Interviewer: The target is a PIN domain-containing protein from Campylobacterota: MVIDTDTMSYYLRGVESVKEHFIKHQNELASTTINYAEIIYGLTKRDNKKYLPKVEMIFENIKIYDFDKKSATVFATLKVEMQTKGIIVADMDLMIASIAIANGEKIISNNIKHFSKIEKLDVESWVRNV

The starting design is a 90-residue minibinder: QSPFEIALRLMDALQAAIAAAFAAAAGLGGDYTEDSFFSSDPSSIRRISRGDDSEEALELYERFSELFEEFARLLRRWLRRERRRQRRRQ

Co-folded model of the target and the binder:
């Protein structure tokens, strides 16, 4: 399962439901280099150095998928399909989705509204909405 | 229990303990959480602690943040050694 940036951020902040899911699924955790870029950007922008060693510890011990040729082919096809349907999804979200599809992974995210528009993608949330 | 699971559980426990210790030391009310501590910036700490103790609360925030960073670096190094040991046994 690919952990999206928002869910990783909730884990880092100690959100209880996310912490329990991380432990339960610790052998199935994955992320992408796109998610890593977003997390490092967020930490760098806020000058929030206290989390950096924890982020690096996690990313060194889970599966990390690159945006490779296979994922890029999925992305190109999917972007044309979204444009044909008049559906707007940010390119970075589409890249993350394409990586997950290319590798047979579901995405763990709270961005259900955007990811649910992608038929080939299995999306789940670990955070309850109130 | 894998080395990675142990590290996750230890980080989670330290994070919670630091937040609780900070809340107690800064005189903050019962629902102050680890999310509150690790999300806060210095301006938030001044607002929460109010009065003569705000500078002490900021100092504790910095010291506990340093402890958190250091422990994470230690666990990261330990996990790297554990992965090397596991590969050699295969």
């Amino acid at each position: 399962m690919v952990i999206d940036t928002d869910t990783m951020s909730y884990y880092l902040r100690g959100v209880e439901s996310v912490k329990e899911h991380f432990i339960k699924h610790q052998n199935e955790l994955a992320s992408t280099t796109i998610n890593y870029a977003e997390i490092i950007y967020g930490l760098t922008k806020r000058d929030n150095k206290k989390y950096l060693p924890k982020v690096e510890m996690i990313f060194e011990n889970i599966k990390i998928y690159d945006f490779d040729k296979k994922s890029a082919t999925v992305f190109a096809t999917l972007k044309v399909e979204m444009q044909t349907k008049g559906i707007i999804v940010a390119d970075m979200d589409l890249m993350i989705a394409s990586i997950a599809i290319a590798n047979g992974e579901k995405i763990i995210s709270n961005n259900i509204k955007h990811f649910s528009k992608i038929e080939k993608l299995d999306v789940e949330s670990w955070v309850r909405n109130v | 229990q894998s080395p990675f699971e142990i590290a996750l559980r230890l980080m989670d426990a330290l994070q919670a303990a630091i937040a609780a210790a900070f809340a107690a030391a800064a005189g903050l009310g019962g629902d102050y959480t680890e999310d509150s501590f690790f999300s806060s910036d210095p301006s938030s700490i001044r607002r929460i602690s109010r009065g003569d103790d705000s500078e002490e609360a900021l100092e504790l925030y910095e010291r506990f943040s340093e402890l958190f960073e250091e422990f994470a670096r230690l666990l990261r190094r330990w996990l790297r050694r554990e992965r090397r040991r596991q590969r050699r046994r295969q």

Where do they meet?

Designer: Binder helices 1 and 4 lie against a largely helical site, including the target's I23 and its stretch from K50 to N61, while helix 2 reaches target R13 and Y51. Every structure and binding effect here is computed, not measured.

Interviewer: How does a variant with E5→I, M11→Y and E69→Q rank against the start?

Designer: Far below it, as predicted. In helix 4, Q69 loses glutamate's hydrogen bond to the target's K50 backbone. In helix 1, I5 keeps its contacts and the binder's Y11 reaches that backbone, but its bulk may disturb neighbouring packing on target I23.

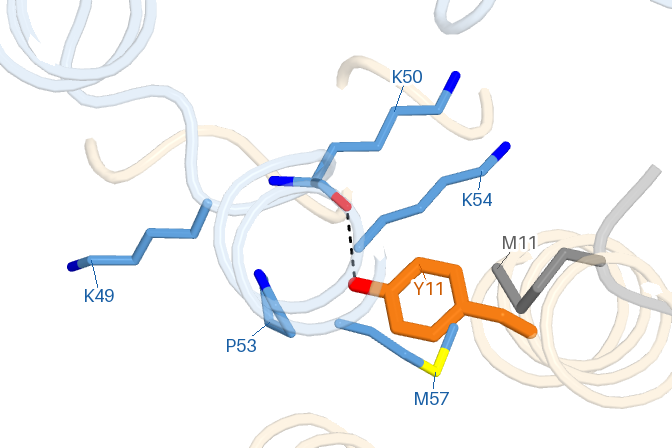
M11→Y near target K50, P53, K54 and M57, with the old side chain gray, the new orange and the target blue. Dashes in these pictures mark polar contacts in a single prediction; the text follows the consensus of the predictions, so the two can differ.

Interviewer: What is the net effect of A16→R, E34→Q and S40→L?

Designer: A predicted gain, and all three carry forward. In helix 1, R16 forms a salt bridge with target E16. In helix 2, Q34 gives up a bridge to target K19 but removes a negative charge near target E16. Loop residue L40 adds a backbone hydrogen bond to target K50. Better charge matching may contribute.

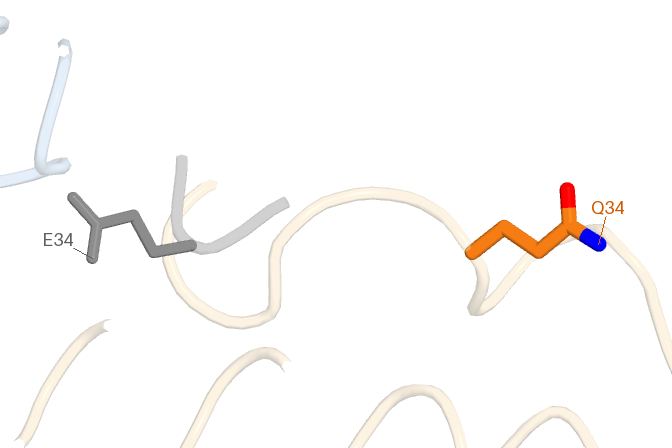
E34→Q, with the old binder laid onto the new pose and no target residue near enough to draw.

Interviewer: What's the likely effect of D12→E, R73→K and R83→Q?

Designer: Likely a large loss, with no reliable pose to explain it. In the running best, binder D12 pairs with target K19, R73 rests on target P53, and R83 hydrogen-bonds to target N61. Side-chain reach may matter even where charge is preserved.

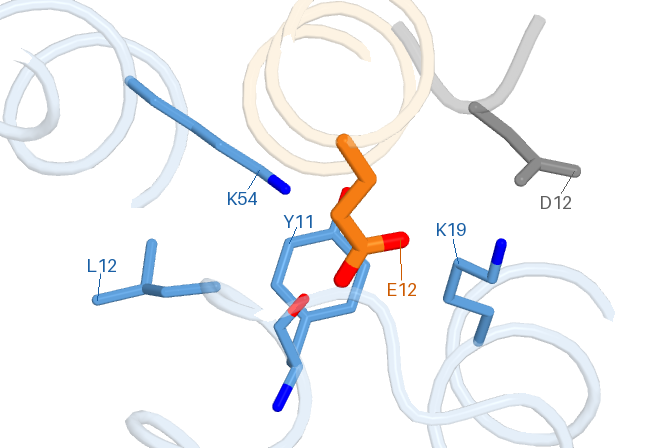
D12→E, laid onto the earlier pose, near target Y11, L12, K19 and K54.

Interviewer: Characterise L8→G with R76→L.

Designer: Strongly unfavourable in the prediction, and the binder's placement becomes uncertain. Glycine removes the side chain covering target I23 and can destabilise helix 1. Leucine in helix 4 cannot replace arginine's salt bridge to target E60.

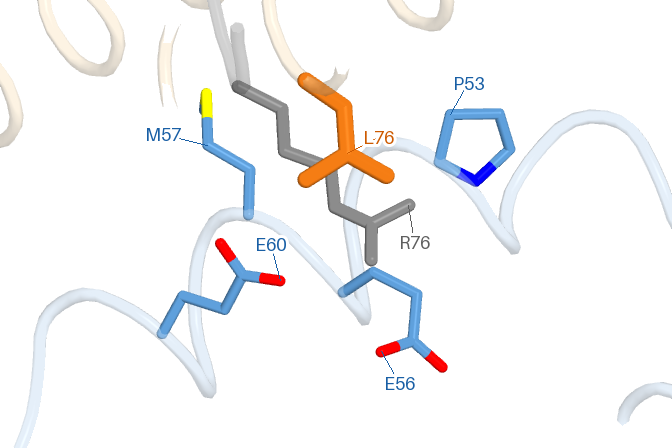
R76→L near target P53, E56, M57 and E60.

Interviewer: Where do A72→L and L79→D rank, both in helix 4?

Designer: Far below the running best, by prediction. L72 still touches target P53 and K54, but may crowd them. D79 hydrogen-bonds to target N61, yet puts a charge against hydrophobic target M57, where leucine seems better suited.

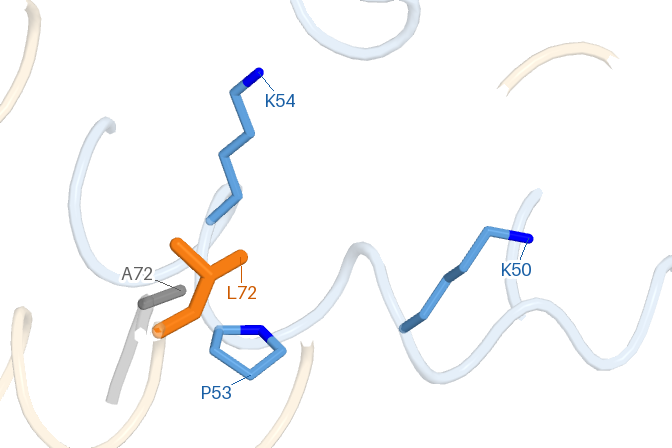
A72→L near target K50, P53 and K54.

Interviewer: What is the net result of R9→L, S39→D and F68→I?

Designer: A large computed loss. L9 stays on target I23, and D39 in helix 2 gains a salt bridge to target R13. But in helix 4, phenylalanine lies across target K50, Y51 and K54, whereas I68 only grazes Y51. That lost packing may outweigh the bridge.

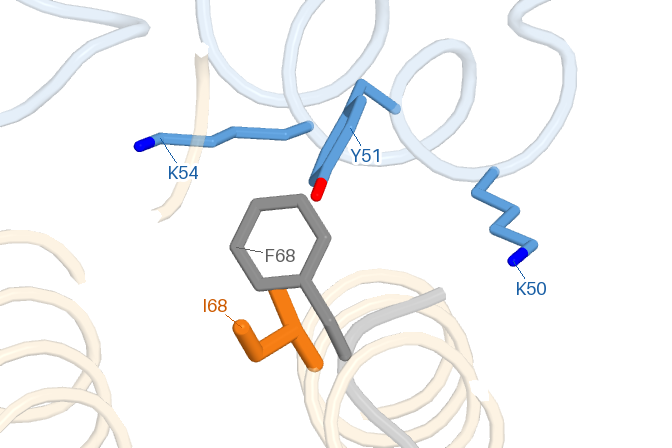
F68→I near target K50, Y51 and K54.

Interviewer: What should we expect from Q34→L, D41→N and R76→A?

Designer: Likely a loss. Binder position 34 makes no steady contact either way. Neutral N41 in the loop gives up the salt bridge to target R46, and A76 loses target E56 and E60, keeping only M57. Either missing charge pair could matter.

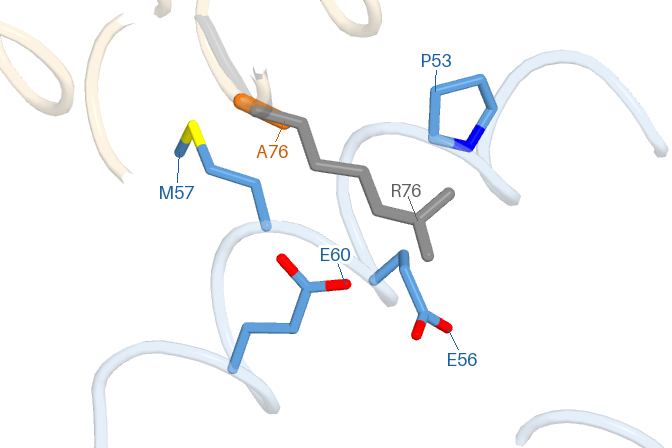
R76→A near target P53, E56, M57 and E60.

Interviewer: How would you describe A72→V with R76→K?

Designer: Very unfavourable for predicted binding. V72 loses target K54, and branched valine suits a helix less than alanine does. K76 keeps the bridge to target E60 but leaves E56, so positive charge alone may not replace arginine.

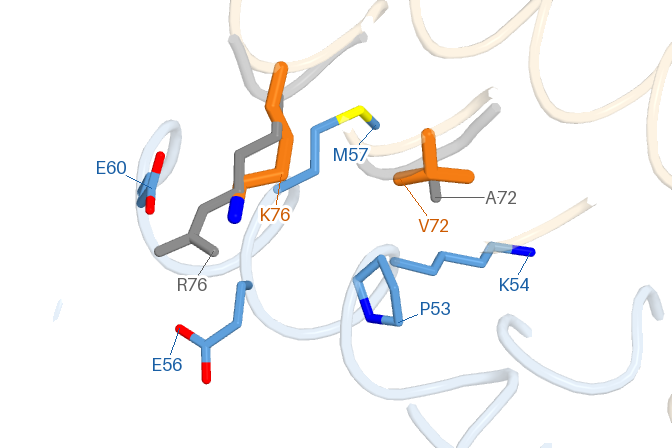
R76→K and A72→V near target P53, K54, E56, M57 and E60.

Interviewer: How do F38→I and L75→S compare with the running best?

Designer: They are predicted to fall far below it. In helix 2, I38 keeps a backbone hydrogen bond to target Y51 but loses the ring's packing there and on R13. In helix 4, S75 still touches target M57, though with little hydrophobic surface to offer.

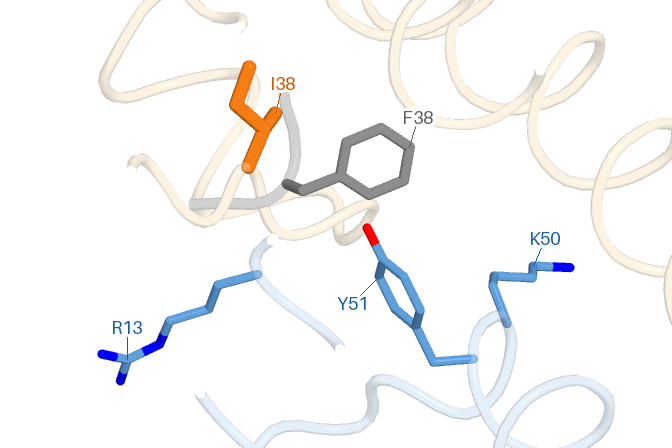
F38→I near target R13, K50 and Y51.

Interviewer: What do D12→W and D41→E do overall?

Designer: The model gives a large net loss. W12 in helix 1 spreads across target Y11 and G14 through E16, but sacrifices the salt bridge to K19. The longer E41 loses its bridge to target R46. Broader contact apparently does not compensate.

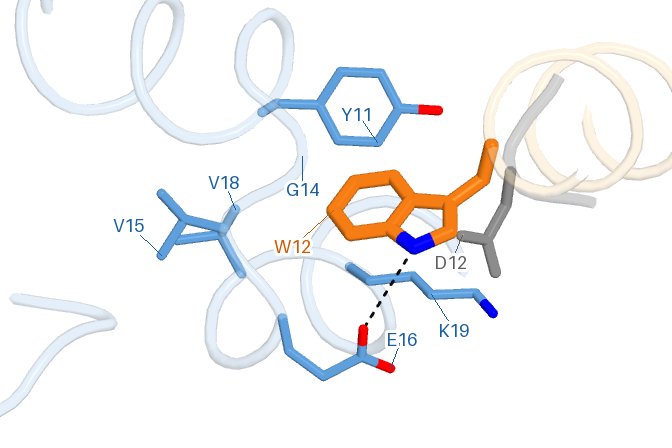
D12→W near target Y11, G14, V15, E16, V18 and K19.

Interviewer: What's likely with E5→K, F38→Y and Y61→E?

Designer: Likely a large loss, without a trustworthy pose. The substitutions reverse a charge beside target I23 and Q26, add a hydroxyl to the ring on target R13 and Y51, and remove the tyrosine that hydrogen-bonds to target K50. Their effects cannot be separated.

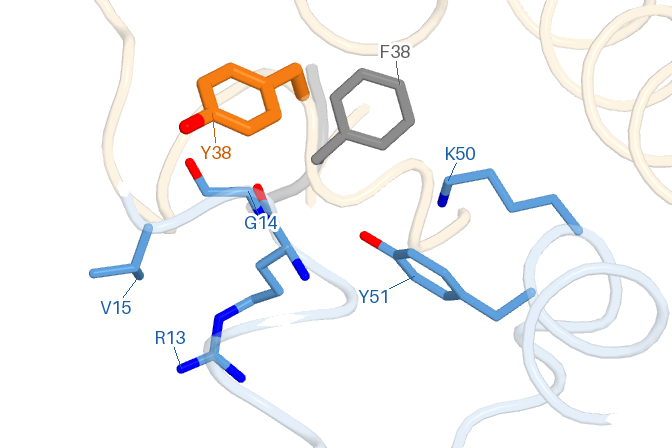
F38→Y, laid onto the earlier pose, near target R13, K50 and Y51.

Interviewer: Characterise F37→W, F68→L and R83→N.

Designer: Strongly unfavourable, as modelled. W37 in helix 2 only brushes target K50, while N83 preserves the hydrogen bond to target N61. L68 loses all steady contact, again suggesting that an aliphatic side chain cannot stand in for this ring.

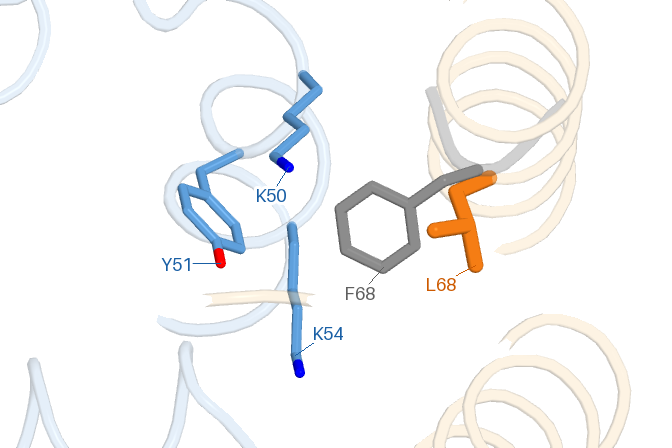
F68→L near target K50, Y51 and K54.

Interviewer: How do S2→Y, F68→W and R73→L rank?

Designer: Below the running best in predicted binding. Near the binder's N-terminus, Y2 trades a hydrogen bond with target Q26 for packing. W68 bonds to the target's K50 backbone but loses phenylalanine's packing, and L73 leaves target P53. Being aromatic may not suffice at binder position 68.

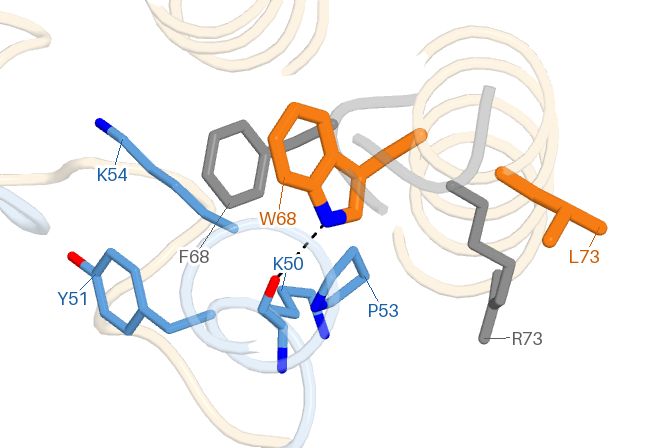
F68→W and R73→L near target K50, Y51, P53 and K54.

Interviewer: What is the net effect of F37→W with S39→D?

Designer: A predicted gain, making this the running best. Phenylalanine touches only target K50, while W37 covers K50 and Y51 and adds a backbone hydrogen bond. Serine scarcely reaches target R13, while D39 bridges both R13 and R46. Each substitution also appears in a losing variant that replaces binder F68, so their benefit may depend on that ring. Neither is tested alone.

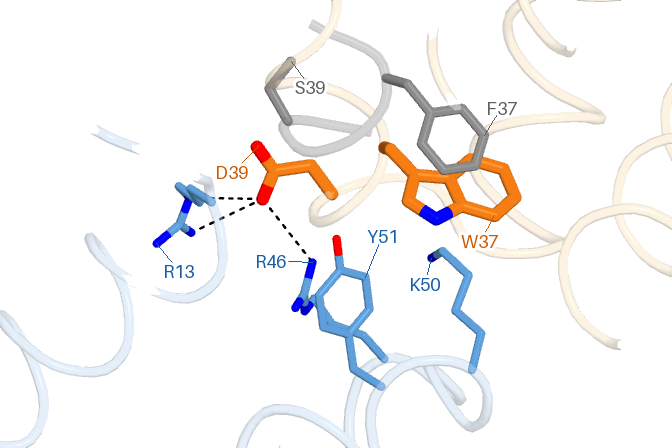
F37→W and S39→D near target R13, R46, K50 and Y51.

Interviewer: What's the likely effect of Q15→E and D53→Y?

Designer: Likely no real change, so neither is kept. In helix 1, E15 gains a salt bridge to target K54 but loses the hydrogen bond to the target's L12 backbone, perhaps an even trade. Binder position 53 makes no steady contact either way.

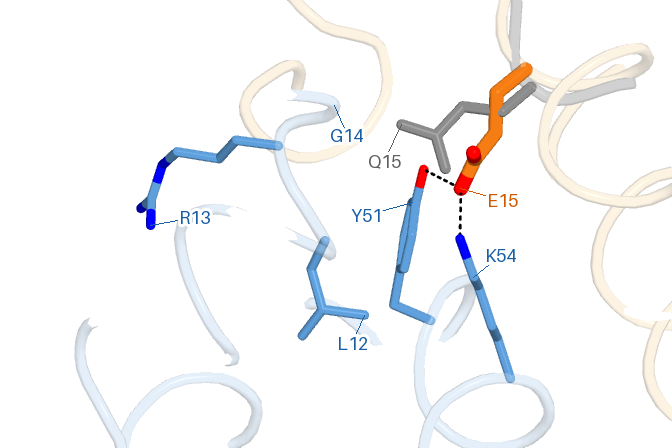
Q15→E near target L12, Y51 and K54.

Interviewer: How would you characterise R9→K with F68→I?

Designer: Very unfavourable, by computation. K9 keeps arginine's contact with target I23, whereas I68 loses target K50 and Y51. The missing ring is the likelier cause, consistent with the other substitutions there.

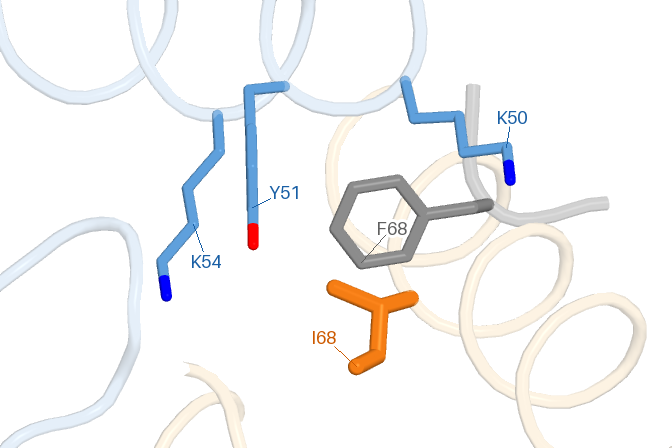
F68→I near target K50, Y51 and K54.

Interviewer: Where do S2→A, F4→L and R73→Y rank?

Designer: Far below the running best in the prediction. A2 lacks the hydroxyl that bonds to target Q26, the smaller L4 in helix 1 keeps target N61 but loses I62, and Y73 hardly reaches target P53. All three thin the interface.

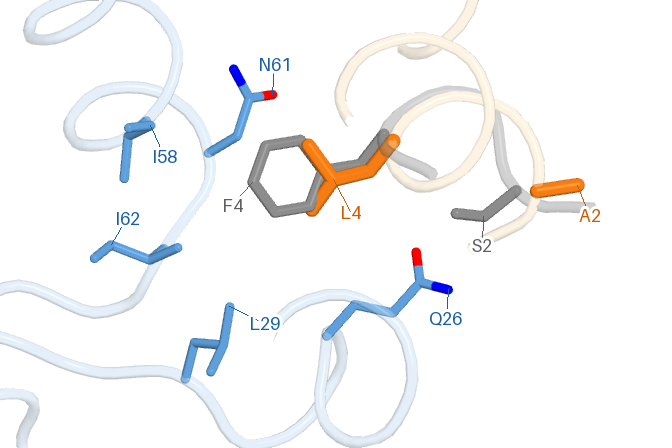
F4→L and S2→A near target Q26, L29, I58, N61 and I62.

Interviewer: Which design is best overall?

Designer: The one carrying A16→R, E34→Q, S40→L, F37→W and S39→D. It has a confidently modelled interface and is predicted to bind far better than the start: QSPFEIALRLMDALQRAIAAAFAAAAGLGGDYTQDSWFDLDPSSIRRISRGDDSEEALELYERFSELFEEFARLLRRWLRRERRRQRRRQ

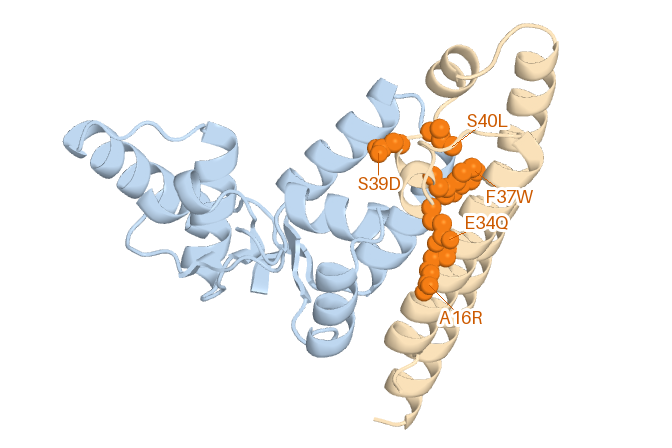
The final complex, target pale blue and binder pale orange, with side chains changed from the start as orange spheres.

Interviewer: What does this target want from a binder?

Designer: The predictions favour aromatic packing around target K50 and Y51, from binder W37, F38 and especially F68. They favour acidic binder residues at 12 and 39, facing target K19, R13 and R46, and arginine at 76, facing target E60. Hydrophobic binder F4, L8, L75 and L79 cover target I62, I23 and M57, with a small A72 against target P53 and K54.

They disfavour replacing F68, enlarging A72, putting polar residues against target M57, and trading salt bridges for bulk. Because substitutions come in groups, each preference is an inference.